# Recognition of a Eubacteriales N-acetyltransferase by a nanobody

The target, an N-acetyltransferase from Eubacteriales: MNFITEPGRIWLPGEDGKVLAEVTFPLDERGVAQIDHTFVDGSLRGQGMAGQLLAALAAHLRSEGIKASPVCSYALSWFQKHPDQQDLLA

The starting binder, a nanobody (VHH): QVQLVESGGGLVQPGGSLRLSCAASGFTLSDSSMTWVRQAPGKGPEWIAVIYGSEIYYRTDSTKGRFTISRDNAKNTLYLQMTSLKPEDTALYYCAKHEPRRRDEAYRGPGTQVTVSS

Here is the predicted structure of the unmutated complex.
């Protein structure tokens, strides 16, 4: 997957450069990633894109040693369904 | 206000080179996710490269091998160095600023035309 990783954001550009999928996770003062927004364009629904996006985020947080707080409803649900990733939660 | 103004386009022969500039005002380039995009006649736009801080992403291997994105923070100017130009590179080239949680490129310039022809 051709995800672009930026500070506090992972996203997928469409061919025209517009956002097809993104997750934002700005760090708070303690360095905890606040996972506060998940978006997937309708053209990608039914393909597991939101799950792939959260999996990419979890790998990124783990590689950087960053803990997270799932604020948006998709992120909350994702971590509940992936107990093997709950060690990332602050 | 945010403004983006591209320059450096023109008519060039196949195999030639051009350096495009994108002068930015109203924000700091190094703090933003910036994209070069092109649109060929009769086709949809396609992104070429993204830069944010020191991170650079290119769309395709051929683009990576021939086109180089860079930034001069002191001049608040984004560049696209193009080499080995081909007729299929003929397009309007523009830069765009991305904002998190915005689906469109809320800020883009008017573009600069690149025409590659014998």
């Amino acid at each position: 997957m051709n995800f672009i990783t930026e500070p506090g954001r992972i996203w997928l550009p469409g061919e025209d450069g517009k956002v097809l999928a993104e997750v934002t996770f700005p760090l708070d003062e303690r360095g905890v990633a606040q996972i506060d927004h998940t978006f997937v364009d309708g053209s990608l629904r039914g393909q597991g894109m939101a799950g792939q996006l959260l999996a990419a985020l979890a790998a990124h947080l783990r590689s950087e040693g960053i803990k997270a707080s799932p604020v948006c409803s998709y992120a909350l649900s994702w971590f509940q369904k992936h107990p093997d990733q709950q060690d990332l939660l602050a | 206000q945010v403004q983006l103004v591209e320059s450096g386009g023109g008519l060039v022969q196949p195999g030639g080179s051009l350096r495009l500039s994108c002068a930015a005002s109203g924000f700091t380039l190094s703090d933003s996710s910036m994209t070069w995009v092109r649109q060929a006649p009769g086709k949809g736009p396609e992104w070429i490269a993204v830069i944010y801080g020191s991170e650079i992403y290119y769309r395709t291997d051929s683009t990576k091998g021939r086109f180089t994105i860079s930034r001069d923070n002191a001049k608040n100017t984004l560049y696209l160095q193009m080499t080995s130009l081909k007729p299929e590179d003929t397009a309007l080239y523009y830069c765009a600023k991305h904002e998190p949680r915005r689906r469109d490129e809320a800020y883009r310039g008017p573009g600069t035309q690149v025409t590659v022809s014998s």

The site combines strands of the target with a loop around E15 to V19. The nanobody's CDR1 and CDR2 meet target I4 to P7, its framework residues P45 and W47 lie against the loop, and its CDR3 reaches target R9, W11, E22, D36, H37 and F39. Numbering is sequential along each chain and follows no antibody scheme.

All structures here are computed, and every effect on binding is a prediction, not a measurement. Each variant mutates the working design, meaning the best nanobody so far, and is compared with it.

## CDR3 and the contacts around target E6

In R101K+E105L, the original R101 forms a salt bridge with target D36, rests on H37 and hydrogen-bonds through its backbone to E22, while E105 grazes target D16 and G17. Predicted binding strength is far higher than for the start, and this becomes the working design. K101 keeps the arginine's contacts and adds target T24, and L105 settles on target G17, although binder R59 and H98 lose hydrogen bonds to the loop. Lysine may fit better, and leucine may help by replacing a negative charge beside target D16 with nonpolar surface.

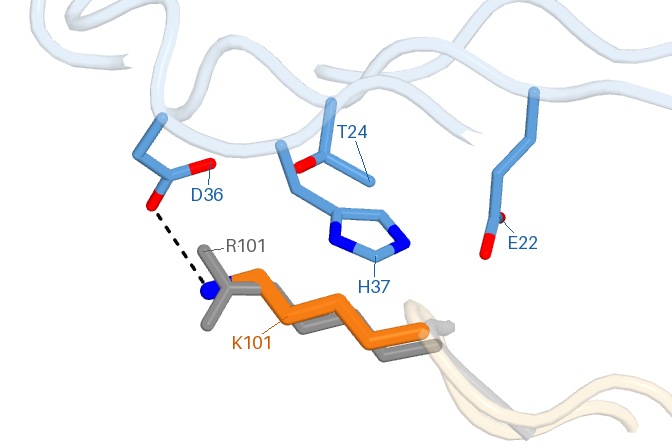
R101K beside target E22, T24, D36 and H37, with the old side chain gray, the new one orange and target residues blue. Dashes in these pictures mark polar contacts in a single prediction; the text goes by what most predictions agree on, which may be fewer bonds.

S33G+P100M replaces a serine that hydrogen-bonds to target E6 and a proline that lightly touches target R9, E22 and T24. Its computed effect is to reduce binding sharply. No reliable complex emerges, but the missing hydroxyl or a more flexible CDR3 could be responsible.

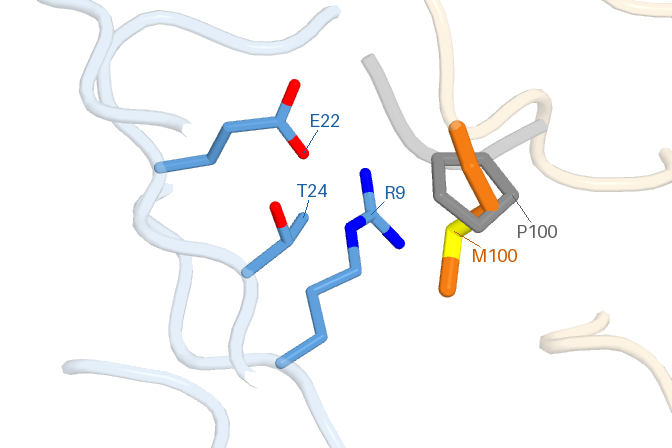
P100M, laid onto the earlier pose, near target R9, E22 and T24.

Y57V+L105N changes a tyrosine that lies on target I4 and hydrogen-bonds to the T5 backbone, along with the leucine on target G17. The variant is expected to bind much less strongly. Its placement is uncertain, though valine cannot make that hydrogen bond and asparagine offers less nonpolar surface than leucine.

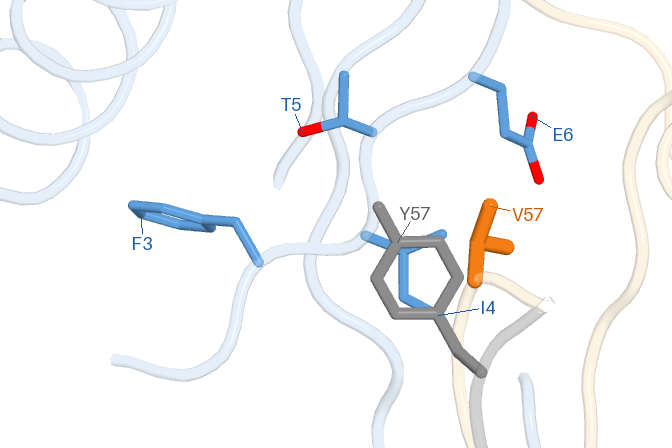
Y57V, laid onto the earlier pose, near target F3, I4, T5 and E6.

S33N+L105Q puts amides in place of the serine bonded to target E6 and the leucine on target G17. In the model, this renders the binder far less sticky toward the target. With no dependable structure, crowding at 33 and poorer packing at 105 remain conjectures.

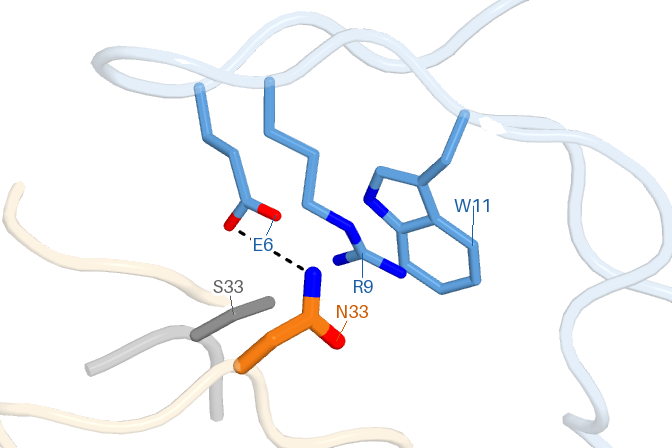
S33N beside target E6, R9 and W11.

## The T5 to P7 edge and the neighboring strands

E55R+R102V alters two peripheral residues: E55 brushes target T5, and R102 brushes target V19 and E22. The prediction: a better binder, which becomes the working design. R55 hydrogen-bonds to the target T5 backbone, V102 stays peripheral, and binder D104 gains packing and a salt bridge with target K18. These contacts may explain the gain, as may removing an acid near target E6, but neither mutation is tested alone.

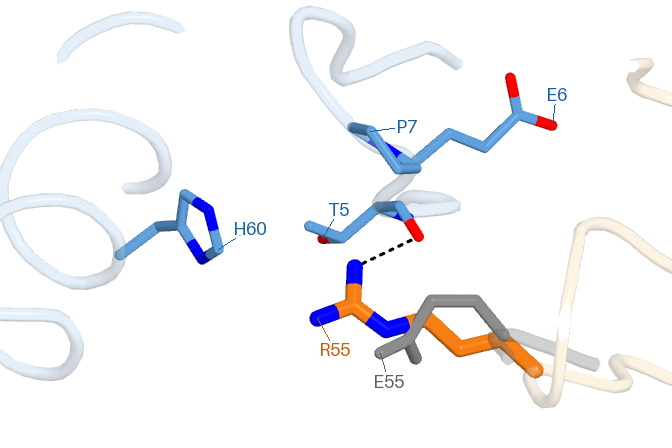
E55R beside target T5, E6, P7 and H60.

Y52T+R59Q removes a ring lying against target E6 and P7 and an arginine lying against target E15. When the pair enters the working design, predicted binding is greatly weakened. The model settles on no clear arrangement. Threonine probably covers less surface, and glutamine offers the acidic loop no opposite charge.

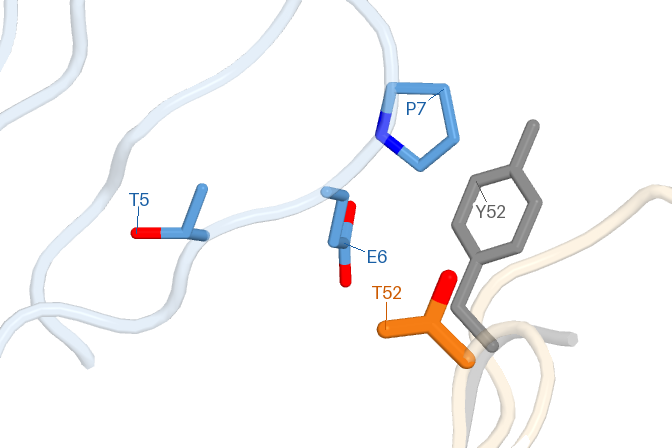
Y52T, laid onto the earlier pose, near target T5, E6 and P7.

Y52S+P100Q replaces the same ring on target E6 and P7, plus the proline now resting on target R9. Modeled binding strength is far lower than for the working design. Q100 keeps the R9 contact and hydrogen-bonds to target E6 and the P7 backbone, but S52 reaches only E6, and binder V50 loses target W11. The new hydrogen bonds apparently cannot repay the lost packing or proline's rigidity.

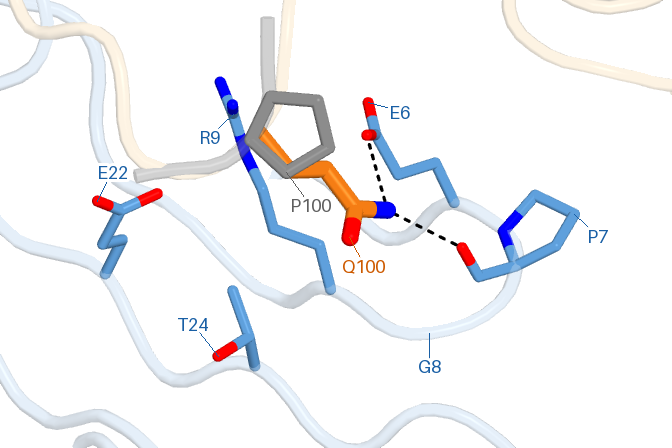
P100Q among target E6, P7, R9, E22 and T24.

Y57H+K101H places histidines where tyrosine engages target I4 and T5 and lysine engages target E22, T24, D36 and H37. The expected result is reduced binding. H57 keeps I4 but loses the bond to T5, while H101 gains a hydrogen bond to T24 but loses the D36 salt bridge. Histidine, shorter and mostly neutral, seems an incomplete substitute at one or both sites.

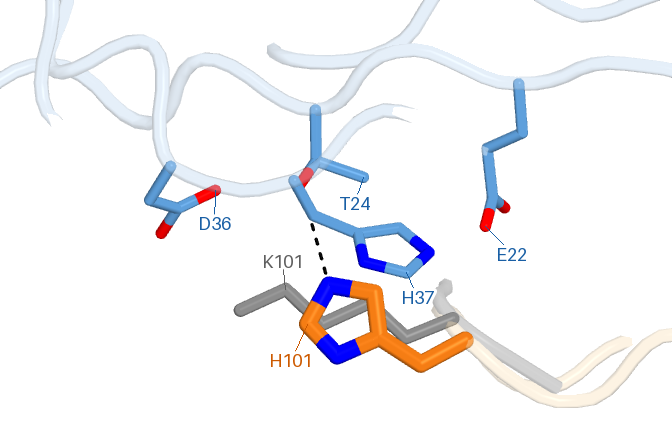
K101H beside target E22, T24, D36 and H37.

S33V+V102R exchanges the serine bonded to target E6 and restores arginine where valine skims target V19 and E22. The variant is predicted to bind far less strongly. No trustworthy structure shows why, although valine at 33 has no hydroxyl to offer the E6 carboxylate.

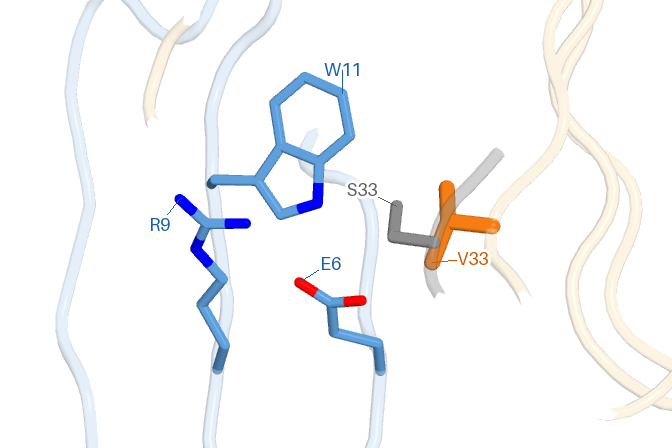
S33V beside target E6, R9 and W11.

Y52K+R55N changes the ring on target E6 and P7 and the arginine bonded to the target T5 backbone. By calculation, the binder becomes much less sticky. Its contacts cannot be assigned, but a positive charge near E6 apparently does not make up for the ring and the arginine together.

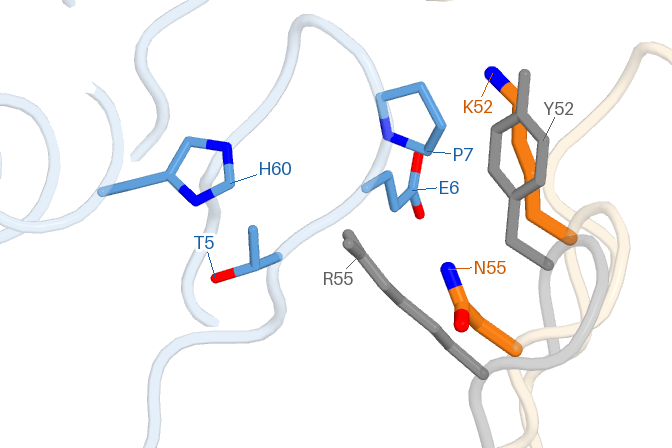
Y52K+R55N beside target T5, E6, P7 and H60.

## Along CDR3 and across to CDR2

In R103Y+L105Q, the outgoing arginine rests on target F39 and pairs backbone to backbone with V19, and the leucine covers target G17. With both mutations, modeled binding is severely weakened. Y103 lies against target V19, E22 and F39 and hydrogen-bonds to E22 and H37, and binder R59 regains its bond to the target E15 backbone. However, the V19 backbone pairing disappears, Q105 finds no lasting partner, and binder D104 releases target K18. The hold of CDR3 on this loop seems to matter more than the added contacts.

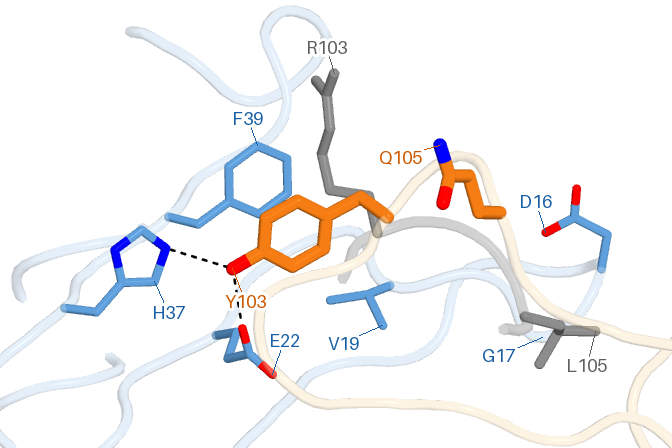
R103Y+L105Q among target D16, G17, V19, E22, H37 and F39.

E99Q+P100M alters a glutamate at the fringe of target R9 and E22 and the proline on R9. Computed binding strength falls far below that of the working design. Q99 still grazes R9, and M100 contacts both R9 and target T24, so the contacts do not explain the drop. Proline may help hold CDR3 in shape.

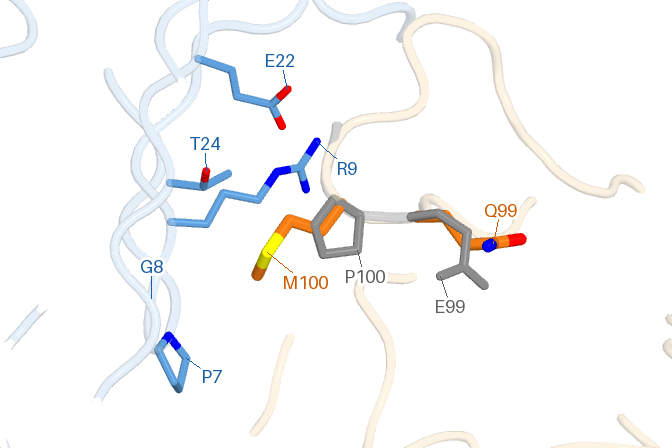
E99Q+P100M near target P7, G8, R9, E22 and T24.

Y57I+P100E replaces the tyrosine on target I4 and T5 and the proline on target R9. The predicted effect is a steep loss of binding. No credible complex results. Glutamate could in principle pair with R9, but that prospect seems not to offset losing the tyrosine and proline.

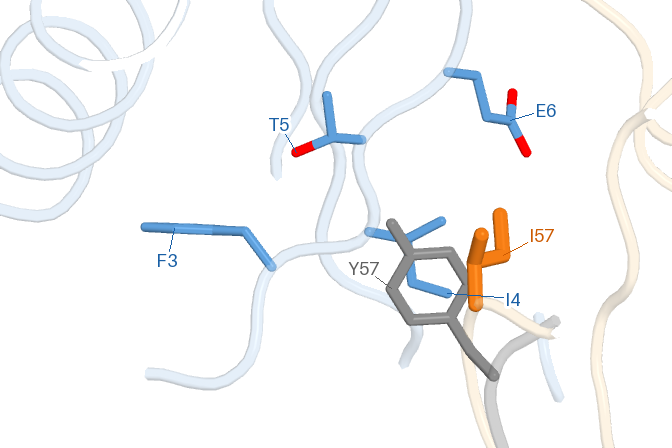
Y57I, laid onto the earlier pose, near target F3, I4, T5 and E6.

K101Q+D104Y changes the residues that form salt bridges with target D36 and K18, respectively. This variant is expected to bind much more weakly. Q101 hydrogen-bonds to target T24 and retains E22 and H37, and Y104 still leans on K18, but both salt bridges are gone. Matched charge probably matters at one or both positions.

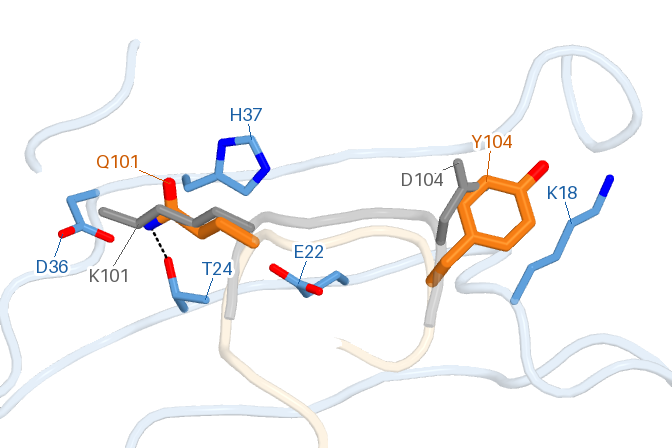
K101Q+D104Y among target K18, E22, T24, D36 and H37.

Y57F+D104W substitutes the tyrosine on target I4 and T5 and the aspartate paired with target K18. The modeled binder is left far less sticky. The complex is poorly defined, but phenylalanine lacks the hydroxyl for bonding to T5 and tryptophan cannot form a salt bridge, so either could be costly.

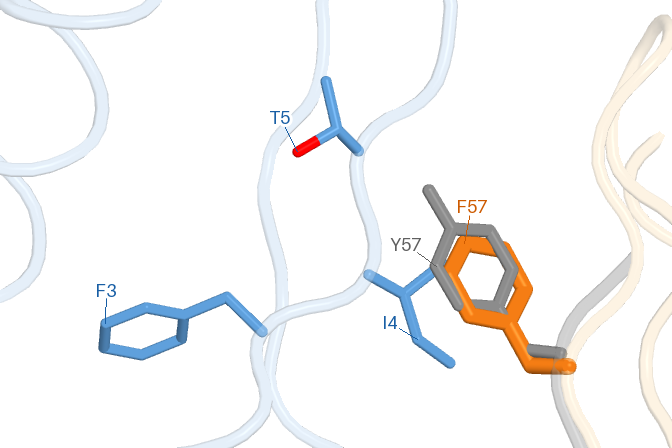
Y57F, laid onto the earlier pose, near target F3, I4 and T5.

R55V+P100E removes the arginine bonded to target T5 and the proline against target R9. The computed verdict: a much worse binder. No firm placement is found. A lost hydrogen bond, a looser CDR3 or more negative charge facing an acidic site could each contribute.

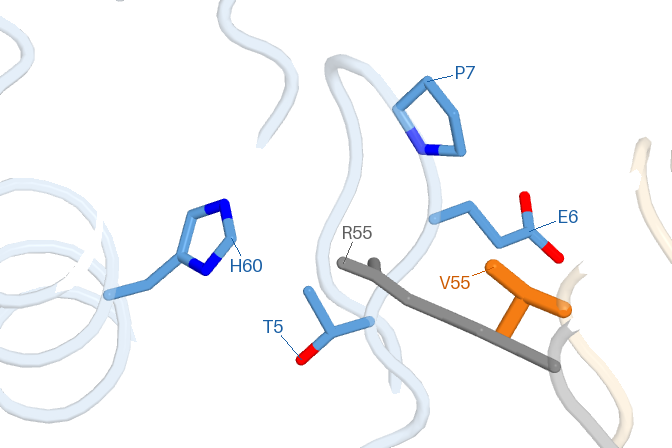
R55V beside target T5, E6, P7 and H60.

## Packing surfaces on the target's loop and strands

H98T+L105F changes the histidine lying on target W11 and the leucine on target G17. When these are introduced, predicted binding improves, and the variant becomes the working design. T98 keeps W11 and adds a hydrogen bond to target R9, while F105 spans target G17 and K18. A compact polar group beside R9 and a broader nonpolar face on the loop may both help.

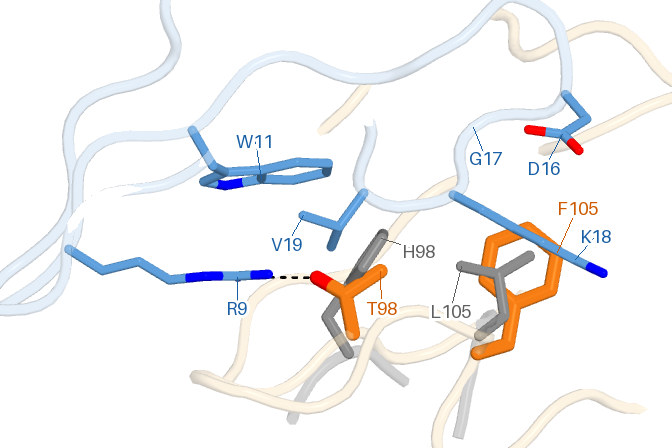
H98T+L105F among target R9, W11, D16, G17, K18 and V19.

Y57N+Y58K replaces the tyrosine on target I4 and T5 and its neighbor, which has no persistent target contact. Predicted binding strength is far lower than for the working design. The geometry is unresolved, but every replacement of Y57 accompanies a loss, suggesting that its ring and hydroxyl work together.

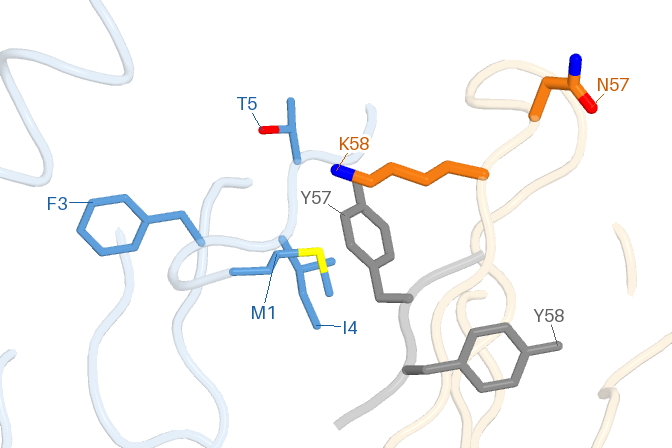
Y57N+Y58K, laid onto the earlier pose, near target M1, F3, I4 and T5.

K101R+F105L restores earlier residues where lysine meets target E22, T24, D36 and H37 and phenylalanine covers target G17 and K18. Its modeled effect is to reduce binding. R101 keeps the D36 salt bridge but loses T24, and L105 only skims the loop. Since the charges are unchanged, poorer packing is the likely cause.

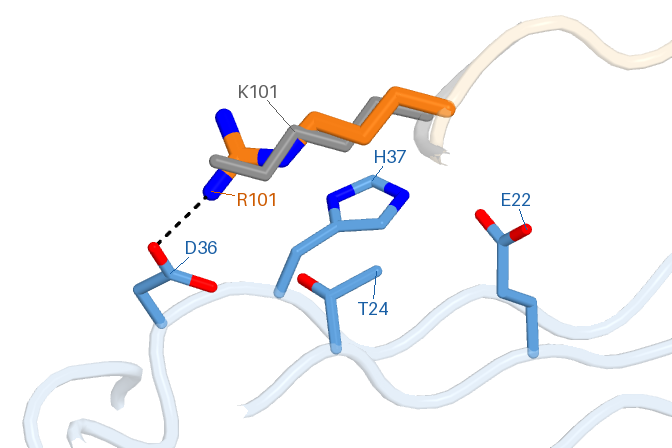
K101R beside target E22, T24, D36 and H37.

## The interface as a whole

The best design carries E55R+H98T+R101K+R102V+E105F relative to the start. It is predicted to bind far more strongly, and its interface is modeled with confidence.

Its sequence: QVQLVESGGGLVQPGGSLRLSCAASGFTLSDSSMTWVRQAPGKGPEWIAVIYGSRIYYRTDSTKGRFTISRDNAKNTLYLQMTSLKPEDTALYYCAKTEPKVRDFAYRGPGTQVTVSS

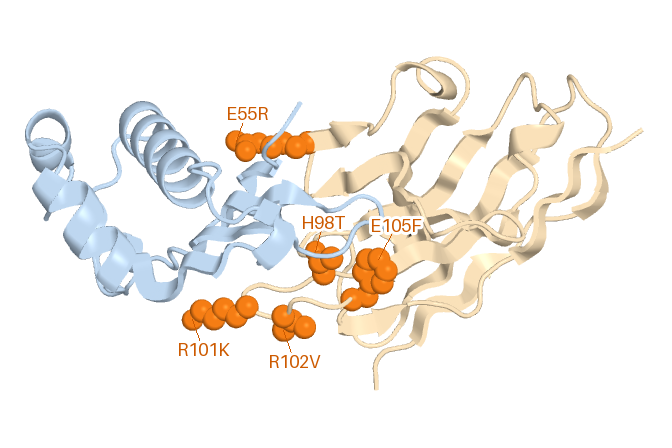
The whole final complex, with the target pale blue, the binder pale orange and side chains that differ from the start as orange spheres.

Because the mutations come in pairs, preferences at single positions are inferences. Along target I4 to P7, the predictions favor tyrosines at binder positions 52 and 57, a small hydroxyl at 33 for target E6, and arginine at 55 for the target T5 backbone. Over the strands, they favor threonine at binder position 98 for target R9 and W11, proline at 100, and lysine at 101, which pairs with target D36 while fitting against T24 and H37.

At the target loop, the favored binder keeps P45, W47 and R59 around target P13 to G17 and preserves the backbone pairing of its R103 with target V19. It also offers aspartate at 104 to target K18 and a broad nonpolar side chain, preferably phenylalanine, at 105.

The predictions disfavor replacing Y52, Y57, S33 or P100, neutralizing the CDR3 salt bridges, or putting a polar residue at 105. In these models, extra hydrogen bonds do not rescue a variant that gives up established packing or charge pairing.